The target was a YdhG-like domain-containing protein from Enterococcus, and the binder was a 79-residue minibinder.

Target sequence: MAKKTPPIDTQAYIDQAAPEAQALLSQLAVLLRKMQPTEEKIKWGQPFFFYKERRASIAAYKEHVSVSFSEDLTPEETNQAKNLGYATGQKRVNIRFDQSIPDELLEEMIKKK

Starting binder sequence: SNVWTARDERAFRKLRAEMREMIDYFGDKDEPDGQREQMRENTIFIAMQAGASELVTRRLLAEADRELDAIEAAQAAQQ

This is the structural model for those sequences.
């Protein structure tokens, strides 16, 4: 497989992602833009959305997409995600390709603090 | 092996700091669907975006692997 080139923006990142991830990444980008970030750019090879004191990032993995945040999820946030059927990892919520995005959960995590 | 100049050292240190920040942000060595591969790919993109030489990139990747190995070792010690 030839090396990937660095994406220049979020759309390029989505276009380079596996077909199974593209719809979720697009939906996440729409959600994150609605929350009025002060800056949107590629950082560390993936899309970042900056809000004054917070940030979010999206990425495609082999079998899911992830939304990452500024800090690790609290135990309460982790339980909330699990009750809704989403796996979590360090600073992130994982969304399988057959799931919808959890809009309210993600909005709460960006607005917290 | 290859000659490592002072210029290479300065570039490497700057990119290493950025790579370490990235791994600290995302690093989870036991991610079932390839977190290590994602961290390596992100490291390559950091180097490519900065226009780093192949020599600097190769050593940056070796450092990234060591960071990820350390995370894995720390978690194993908790068992």
């Amino acid at each position: 497989m030839a090396k990937k080139t660095p994406p220049i923006d979020t759309q390029a990142y989505i276009d380079q992602a596996a077909p199974e991830a593209q719809a979720l990444l697009s939906q996440l980008a729409v959600l994150l833009r609605k929350m009025q970030p002060t800056e949107e750019k590629i950082k560390w090879g993936q899309p970042f959305f900056f809000y004054k004191e917070r940030r979010a990032s999206i990425a495609a993995y082999k079998e899911h997409v992830s939304v990452s945040f500024s800090e690790d999820l609290t135990p309460e946030e982790t339980n909330q995600a699990k009750n809704l059927g989403y796996a979590t990892g360090q600073k992130r919520v994982n969304i399988r390709f057959d799931q919808s995005i959890p809009d309210e959960l993600l909005e709460e995590m960006i607005k917290k603090k | 092996s290859n000659v490592w100049t002072a210029r290479d050292e300065r570039a490497f240190r700057k990119l290493r700091a950025e790579m370490r920040e990235m791994i600290d942000y995302f690093g989870d060595k036991d991610e079932p669907d390839g977190q290590r591969e994602q961290m390596r790919e992100n490291t390559i993109f950091i180097a490519m975006q900065a226009g780093a030489s192949e020599l600097v990139t190769r050593r940056l990747l070796a450092e990234a692997d060591r960071e990820l190995d350390a995370i894995e070792a720390a978690q194993a010690a908790q068992q």

The site lay on the target's strands, including Q46, F48, H64, S68 and R92, and on the nearby loops carrying K4, W44, Y61 and G89 to K91. The binder met it with helix 1, helix 2 and the loop between them. Binder residues E18, E21, M22, Y25, F26, N42 and I46 gathered around the target's W44, with Y25 and F26 also reaching F48. In the binder's loop, D28 and E31 formed salt bridges with target R92. On helix 2, E41 paired with target K4, while F45 and M48 lay against target P6.

All the structures and binding outcomes described here came from computation, and none was measured.

## Variant 1: N42Q

N42Q ranked worse than the starting design. On helix 2, N42 had rested against the target's W44 and hydrogen-bonded to its Q46. The longer glutamine kept both interactions and added a hydrogen bond to the W44 backbone, so the local contacts did not explain the decline. Further away, binder E31 lost its hydrogen bond to target H64, which may reflect a small shift in the fit.

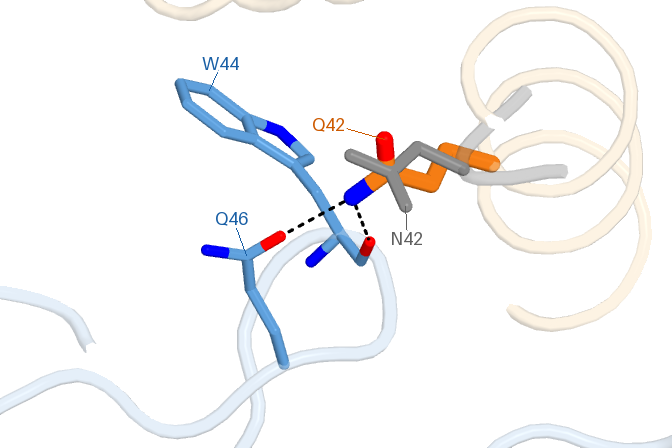
N42Q is shown with target W44 and Q46, with the old side chain in gray, the new one in orange and target residues in blue. Dashes in these pictures mark polar contacts in a single prediction; the text goes by what most predictions agree on, which may be fewer bonds.

## Variant 2: E21F and F26Y

With E21F and F26Y, the design was predicted to bind far worse. Both positions sat on helix 1, where E21 had leaned on target W44 and F26 had nestled among target W44, Q46, F48 and S68. The variant could not be placed reliably on the target, so there were no new contacts to interpret, and the effects of the two mutations could not be separated.

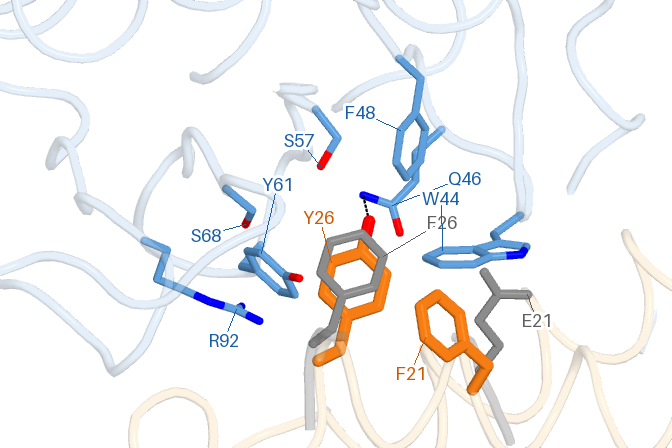
F26Y and E21F are shown with target residues including W44, Q46, F48 and S68.

## Variant 3: Y25E and Q38F

Y25E with Q38F ranked far worse. Y25, on helix 1, had spread across target W44, F48, R55 and K91 and hydrogen-bonded to the backbones of F69 and Q90. Glutamate kept only the W44 packing and formed a salt bridge with R55. On helix 2, F38 retained the glutamine's contact with target Y61 and also reached Q46. Losing the broad tyrosine ring seemed the likelier cause, although neither mutation was tested alone.

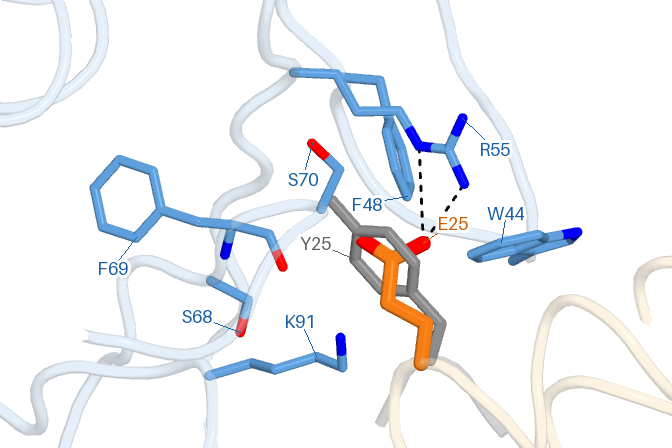
Y25E is shown among target residues including W44, F48, R55 and K91.

## Variant 4: E31Q and D33N

E31Q and D33N together left the ranking about the same. Each replaced an acid in the binder's loop with its neutral amide. E31 had bonded to target H64 and R92, whereas Q31 only grazed T88, and N33 gave up the aspartate's contact with target K62. These interactions, including the salt bridge to R92, were apparently dispensable. The starting design remained the best so far.

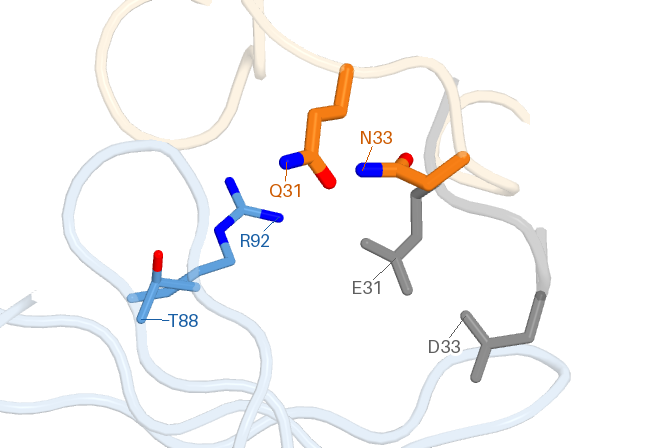
E31Q and D33N are shown with target T88 and R92, with the old binder laid onto the new pose.

## Variant 5: D24H and E31Q

The pairing of D24H and E31Q was predicted to bind better and became the best design so far. Near the end of helix 1, D24 had made a backbone hydrogen bond with target Q90, while H24 merely brushed Q90 and K91. Q31 made no lasting contact with the target.

The gains appeared at neighbouring binder residues: Y25 made a backbone hydrogen bond with target K91, K29 formed a salt bridge with D72, and P32 settled against R92. Removing the two negative charges may have let the loop sit differently. Since E31Q had also been part of the neutral variant 4, D24H was a plausible contributor, but it was not isolated. Both mutations were carried forward.

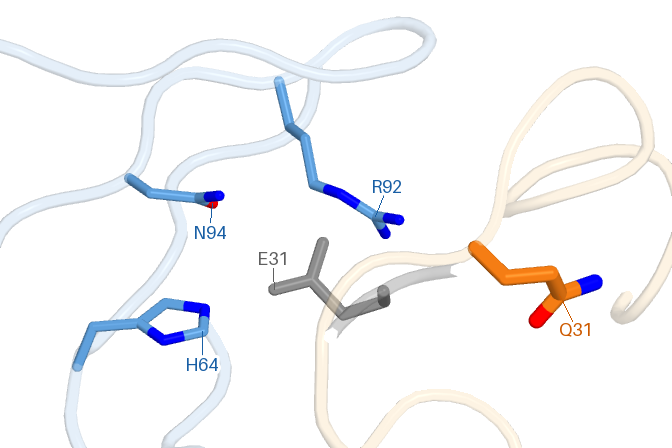
E31Q is shown with target H64, R92 and N94.

## Variant 6: D28E

D28E ranked better still, and this variant became the best design so far. By this stage the binder's D28 was making only a glancing contact with target Q90. Glutamate, with the same charge and one more methylene, made a backbone hydrogen bond there. Binder D30 also came to rest on target G89, Q31 bonded to R92, and E18 bonded to W44, although K29 lost its salt bridge and F45 its contact with P7. The longer side chain probably helped the whole loop settle against the target.

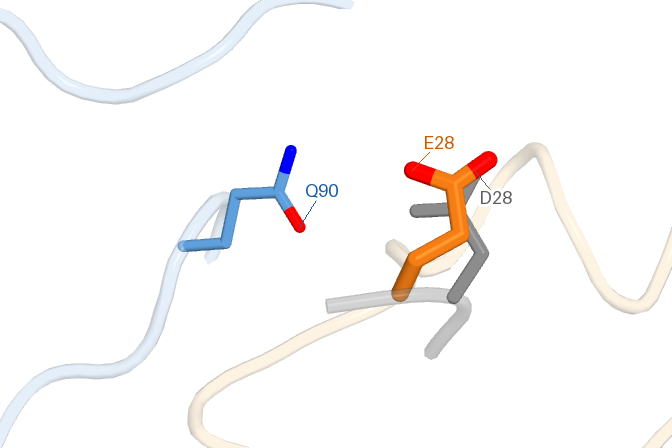
D28E is shown beside target Q90.

## Variant 7: D30K and Q35E

Combining D30K with Q35E gave a design that ranked worse than the best so far. The lysine in the loop lost the aspartate's contact with target G89. At the start of helix 2, E35 kept the glutamine's hydrogen bond to target Y61 and added a salt bridge to R92, but binder Q31 lost its own bond to that arginine. The new charge pair may simply have displaced an existing interaction, and a lysine might also be unwelcome near the target's basic K91 and R92.

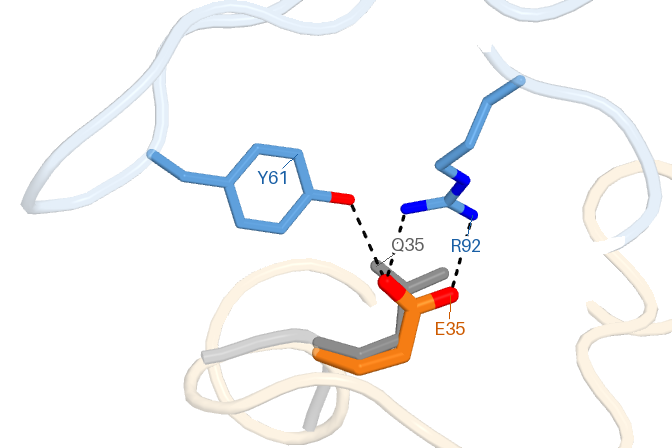
Q35E is shown with target Y61 and R92.

## Variant 8: D30N and E41Y

D30N plus E41Y was predicted to bind worse. Although asparagine is close to aspartate in shape, N30 did not hold the contact with target G89. Y41 exchanged the salt bridge to target K4 for packing on G45 and a hydrogen bond to its backbone. Binder Q35 also replaced Q31 as a hydrogen-bonding partner of target R92. The loss of either acid could have accounted for the result.

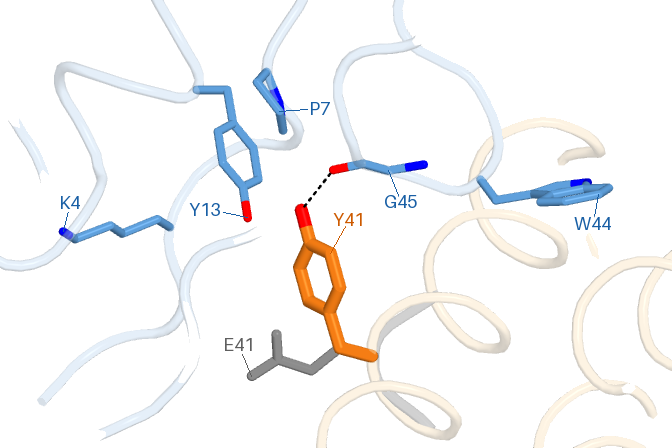
E41Y is shown with target K4, P7, Y13, W44 and G45.

## Variant 9: D30Y

On its own, D30Y ranked far worse. The tyrosine found no stable partner in place of target G89, and the surrounding contacts rearranged. Backbone hydrogen bonds from binder F26 to target R92 and from E28 to Q90 disappeared, as did the packing of P32 on Y61. New contacts from Q31 and D33 evidently did not compensate. Lysine, asparagine and tyrosine had now all lost the G89 contact, suggesting that the small, charged aspartate helped to shape the loop.

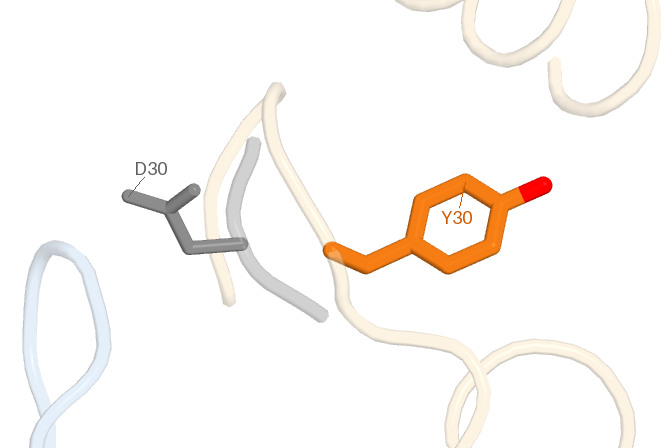
D30Y is shown with the old binder laid onto the new pose, and no target residue is close enough to be drawn.

## Variant 10: E18P and H24F

Predicted binding was far worse with E18P and H24F. E18 had both packed against target W44 and hydrogen-bonded to it, but proline scarcely reached it. Proline also lacks the backbone NH that a helix needs, so it may have distorted helix 1. F24 made a backbone hydrogen bond with target Q90, where the histidine had only brushed K91. The proline was the stronger suspect, though the pairing left this unproven.

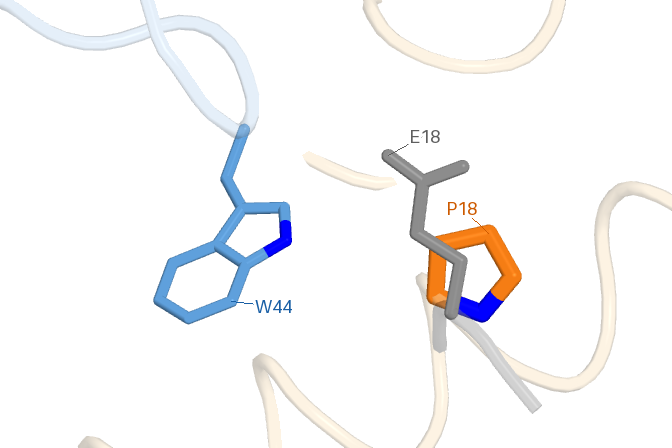
E18P is shown beside target W44.

## Variant 11: P32D and I46T

The variant carrying P32D and I46T ranked worse. P32 had lain against target Y61, H64 and R92. Aspartate stayed on Y61, hydrogen-bonded to H64 and N94, and formed a salt bridge with R92. On helix 2, however, the smaller, polar T46 largely lost the isoleucine's packing on target W44. Binder E18 also lost its bond to W44, and Y25 left F48 and S70. The added polar contacts apparently could not offset poorer packing around the aromatic residues, or perhaps the loss of the proline's rigidity.

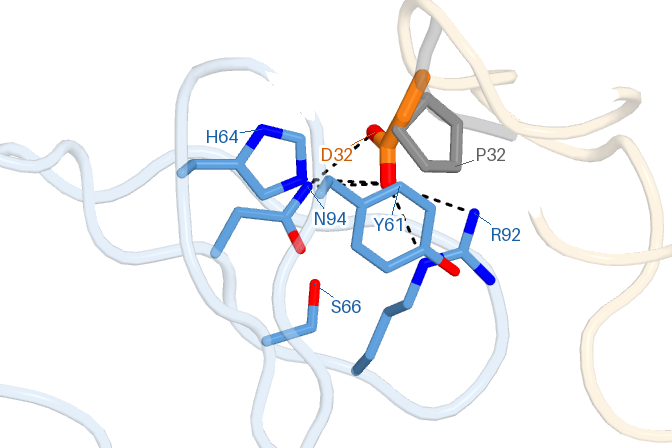
P32D is shown with target Y61, H64, S66, R92 and N94.

## Variant 12: G34Y and Q35F

G34Y and Q35F were together predicted to bind far worse. G34, at the end of the loop, had hardly met target Y61, and the tyrosine replacing it packed on K62. F35 could not reproduce the glutamine's hydrogen bond to Y61 and only skimmed Y61 and R92. Binder Q31 also lost its bond to R92. Glycine allows backbone angles that are difficult for other residues, so a strained turn into helix 2 may have added to the cost.

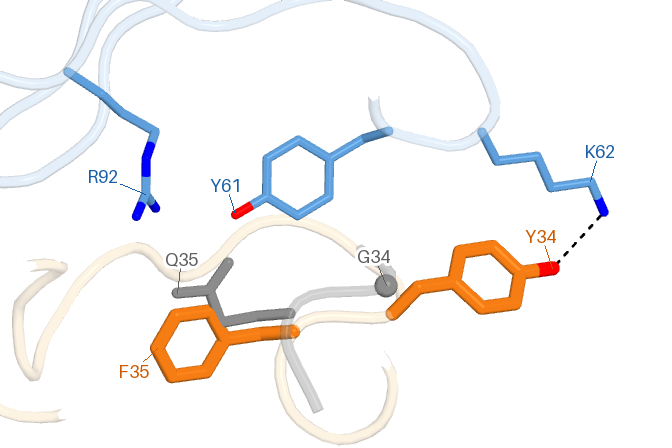
Q35F and G34Y are shown with target Y61, K62 and R92.

## Variant 13: K29L and P32G

Introducing K29L and P32G made the design rank worse. K29 had packed on target Q90 and made a backbone hydrogen bond with it, and leucine maintained neither. G32 lost the proline's packing on Y61, H64 and R92, retaining just a faint contact with K62. Binder F26 also lost its contacts with F48 and R92, and D30 left G89. A more mobile loop would fit these losses, although either mutation could have contributed.

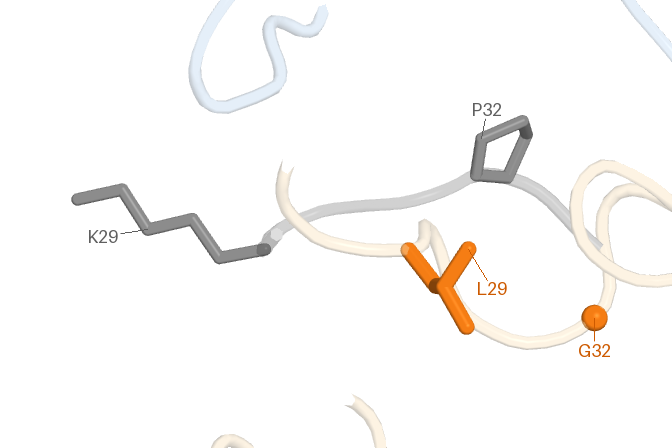
P32G and K29L are shown with the old binder laid onto the new pose, and no target residue is close enough to be drawn.

## Variant 14: E28M and E41N

E28M with E41N was predicted to bind worse. M28 preserved the backbone hydrogen bond with target Q90, showing that this bond did not require an acid, although binder D30 and P32 lost their contacts with G89 and Y61. The short, neutral N41 gave up the salt bridge to target K4 and only grazed M1. As in variant 8, that salt bridge was lost alongside a change in the loop, so its share was uncertain.

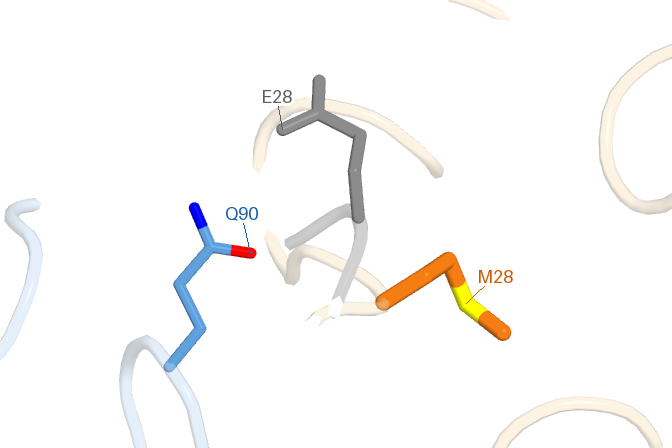
E28M is shown beside target Q90.

## Variant 15: E41K

The single mutation E41K ranked far worse. Reversing the charge on helix 2 removed the salt bridge to target K4, and the new lysine found no consistent partner. Binder Q31 also lost its bond to R92. Tyrosine, asparagine and lysine had each broken the K4 pairing in a poorer design, which pointed to a preference for an acid here. Repulsion between the lysines may explain the larger drop.

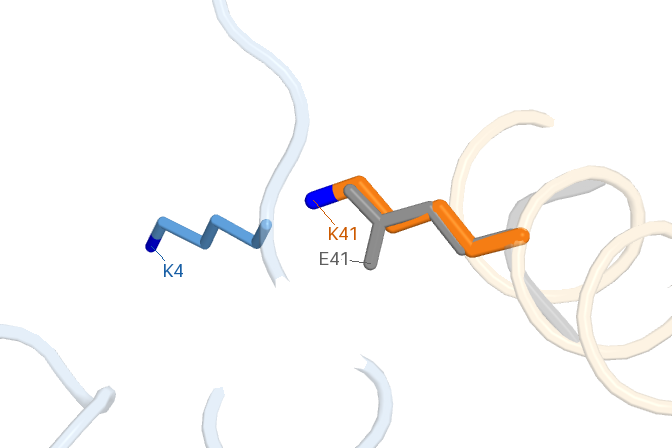
E41K is shown beside target K4.

## Variant 16: F26Y

F26Y alone was predicted to bind far worse. The tyrosine stayed against target W44, Q46 and S68 and gained a hydrogen bond to Q46, but it lost the packing on F48 and the backbone hydrogen bond with R92. Binder Y25, Q31 and Q35 lost their bonds to target K91, R92 and Y61, respectively. The pocket seemed unable to take an extra hydroxyl without shifting the binder. This mutation may therefore have been enough to explain variant 2, leaving the effect of E21F unknown.

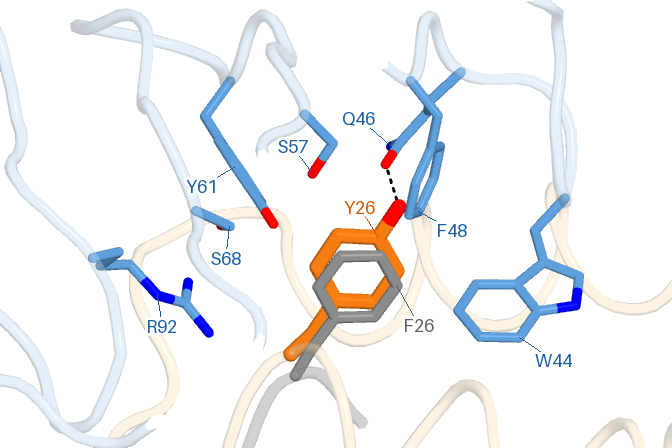
F26Y is shown among target residues including W44, Q46, F48, S68 and R92.

## The final design and what the target favored

The best design overall was variant 6, carrying D24H, D28E and E31Q. It ranked far better than the start, and its interface was predicted with confidence.

Final binder sequence: SNVWTARDERAFRKLRAEMREMIHYFGEKDQPDGQREQMRENTIFIAMQAGASELVTRRLLAEADRELDAIEAAQAAQQ

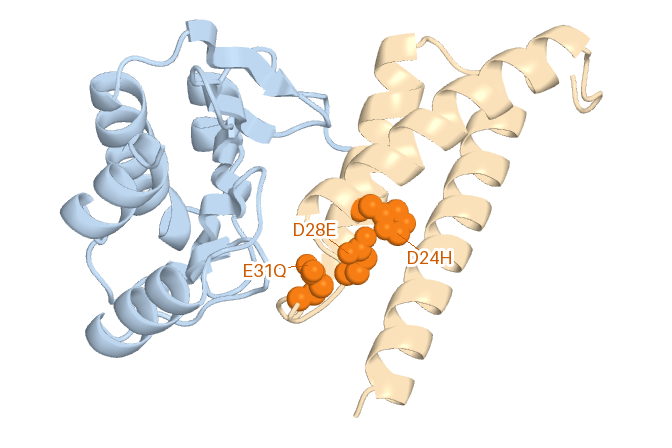
The final complex is shown with the target in pale blue, the binder in pale orange and the side chains that differ from the start as orange spheres.

The predictions favored close packing around the target's W44 and F48, supplied by binder Y25 and F26, with E18, E21, M22, N42 and I46 also surrounding the tryptophan. Phenylalanine was clearly preferred to tyrosine at 26, and asparagine to glutamine at 42. Paired mutations suggested keeping an aromatic ring at 25, a hydrophobic side chain at 46 and an unbroken helix at 18. On helix 2, the target's K4 favored an acid at 41, while F45 and M48 covered its P6 throughout the improvements but were never varied.

In the loop, the predictions favored glutamate over aspartate at 28, beside target Q90, and aspartate at 30, against G89. With less certainty, they supported histidine at 24 together with glutamine at 31, and keeping K29, P32, G34 and Q35. The changes to avoid were a hydroxyl on the ring at 26, a positive charge at 41 and bulky aromatics in and around the loop. New salt bridges to target R55 or R92 did not rescue designs that had lost packing or hydrogen bonds elsewhere.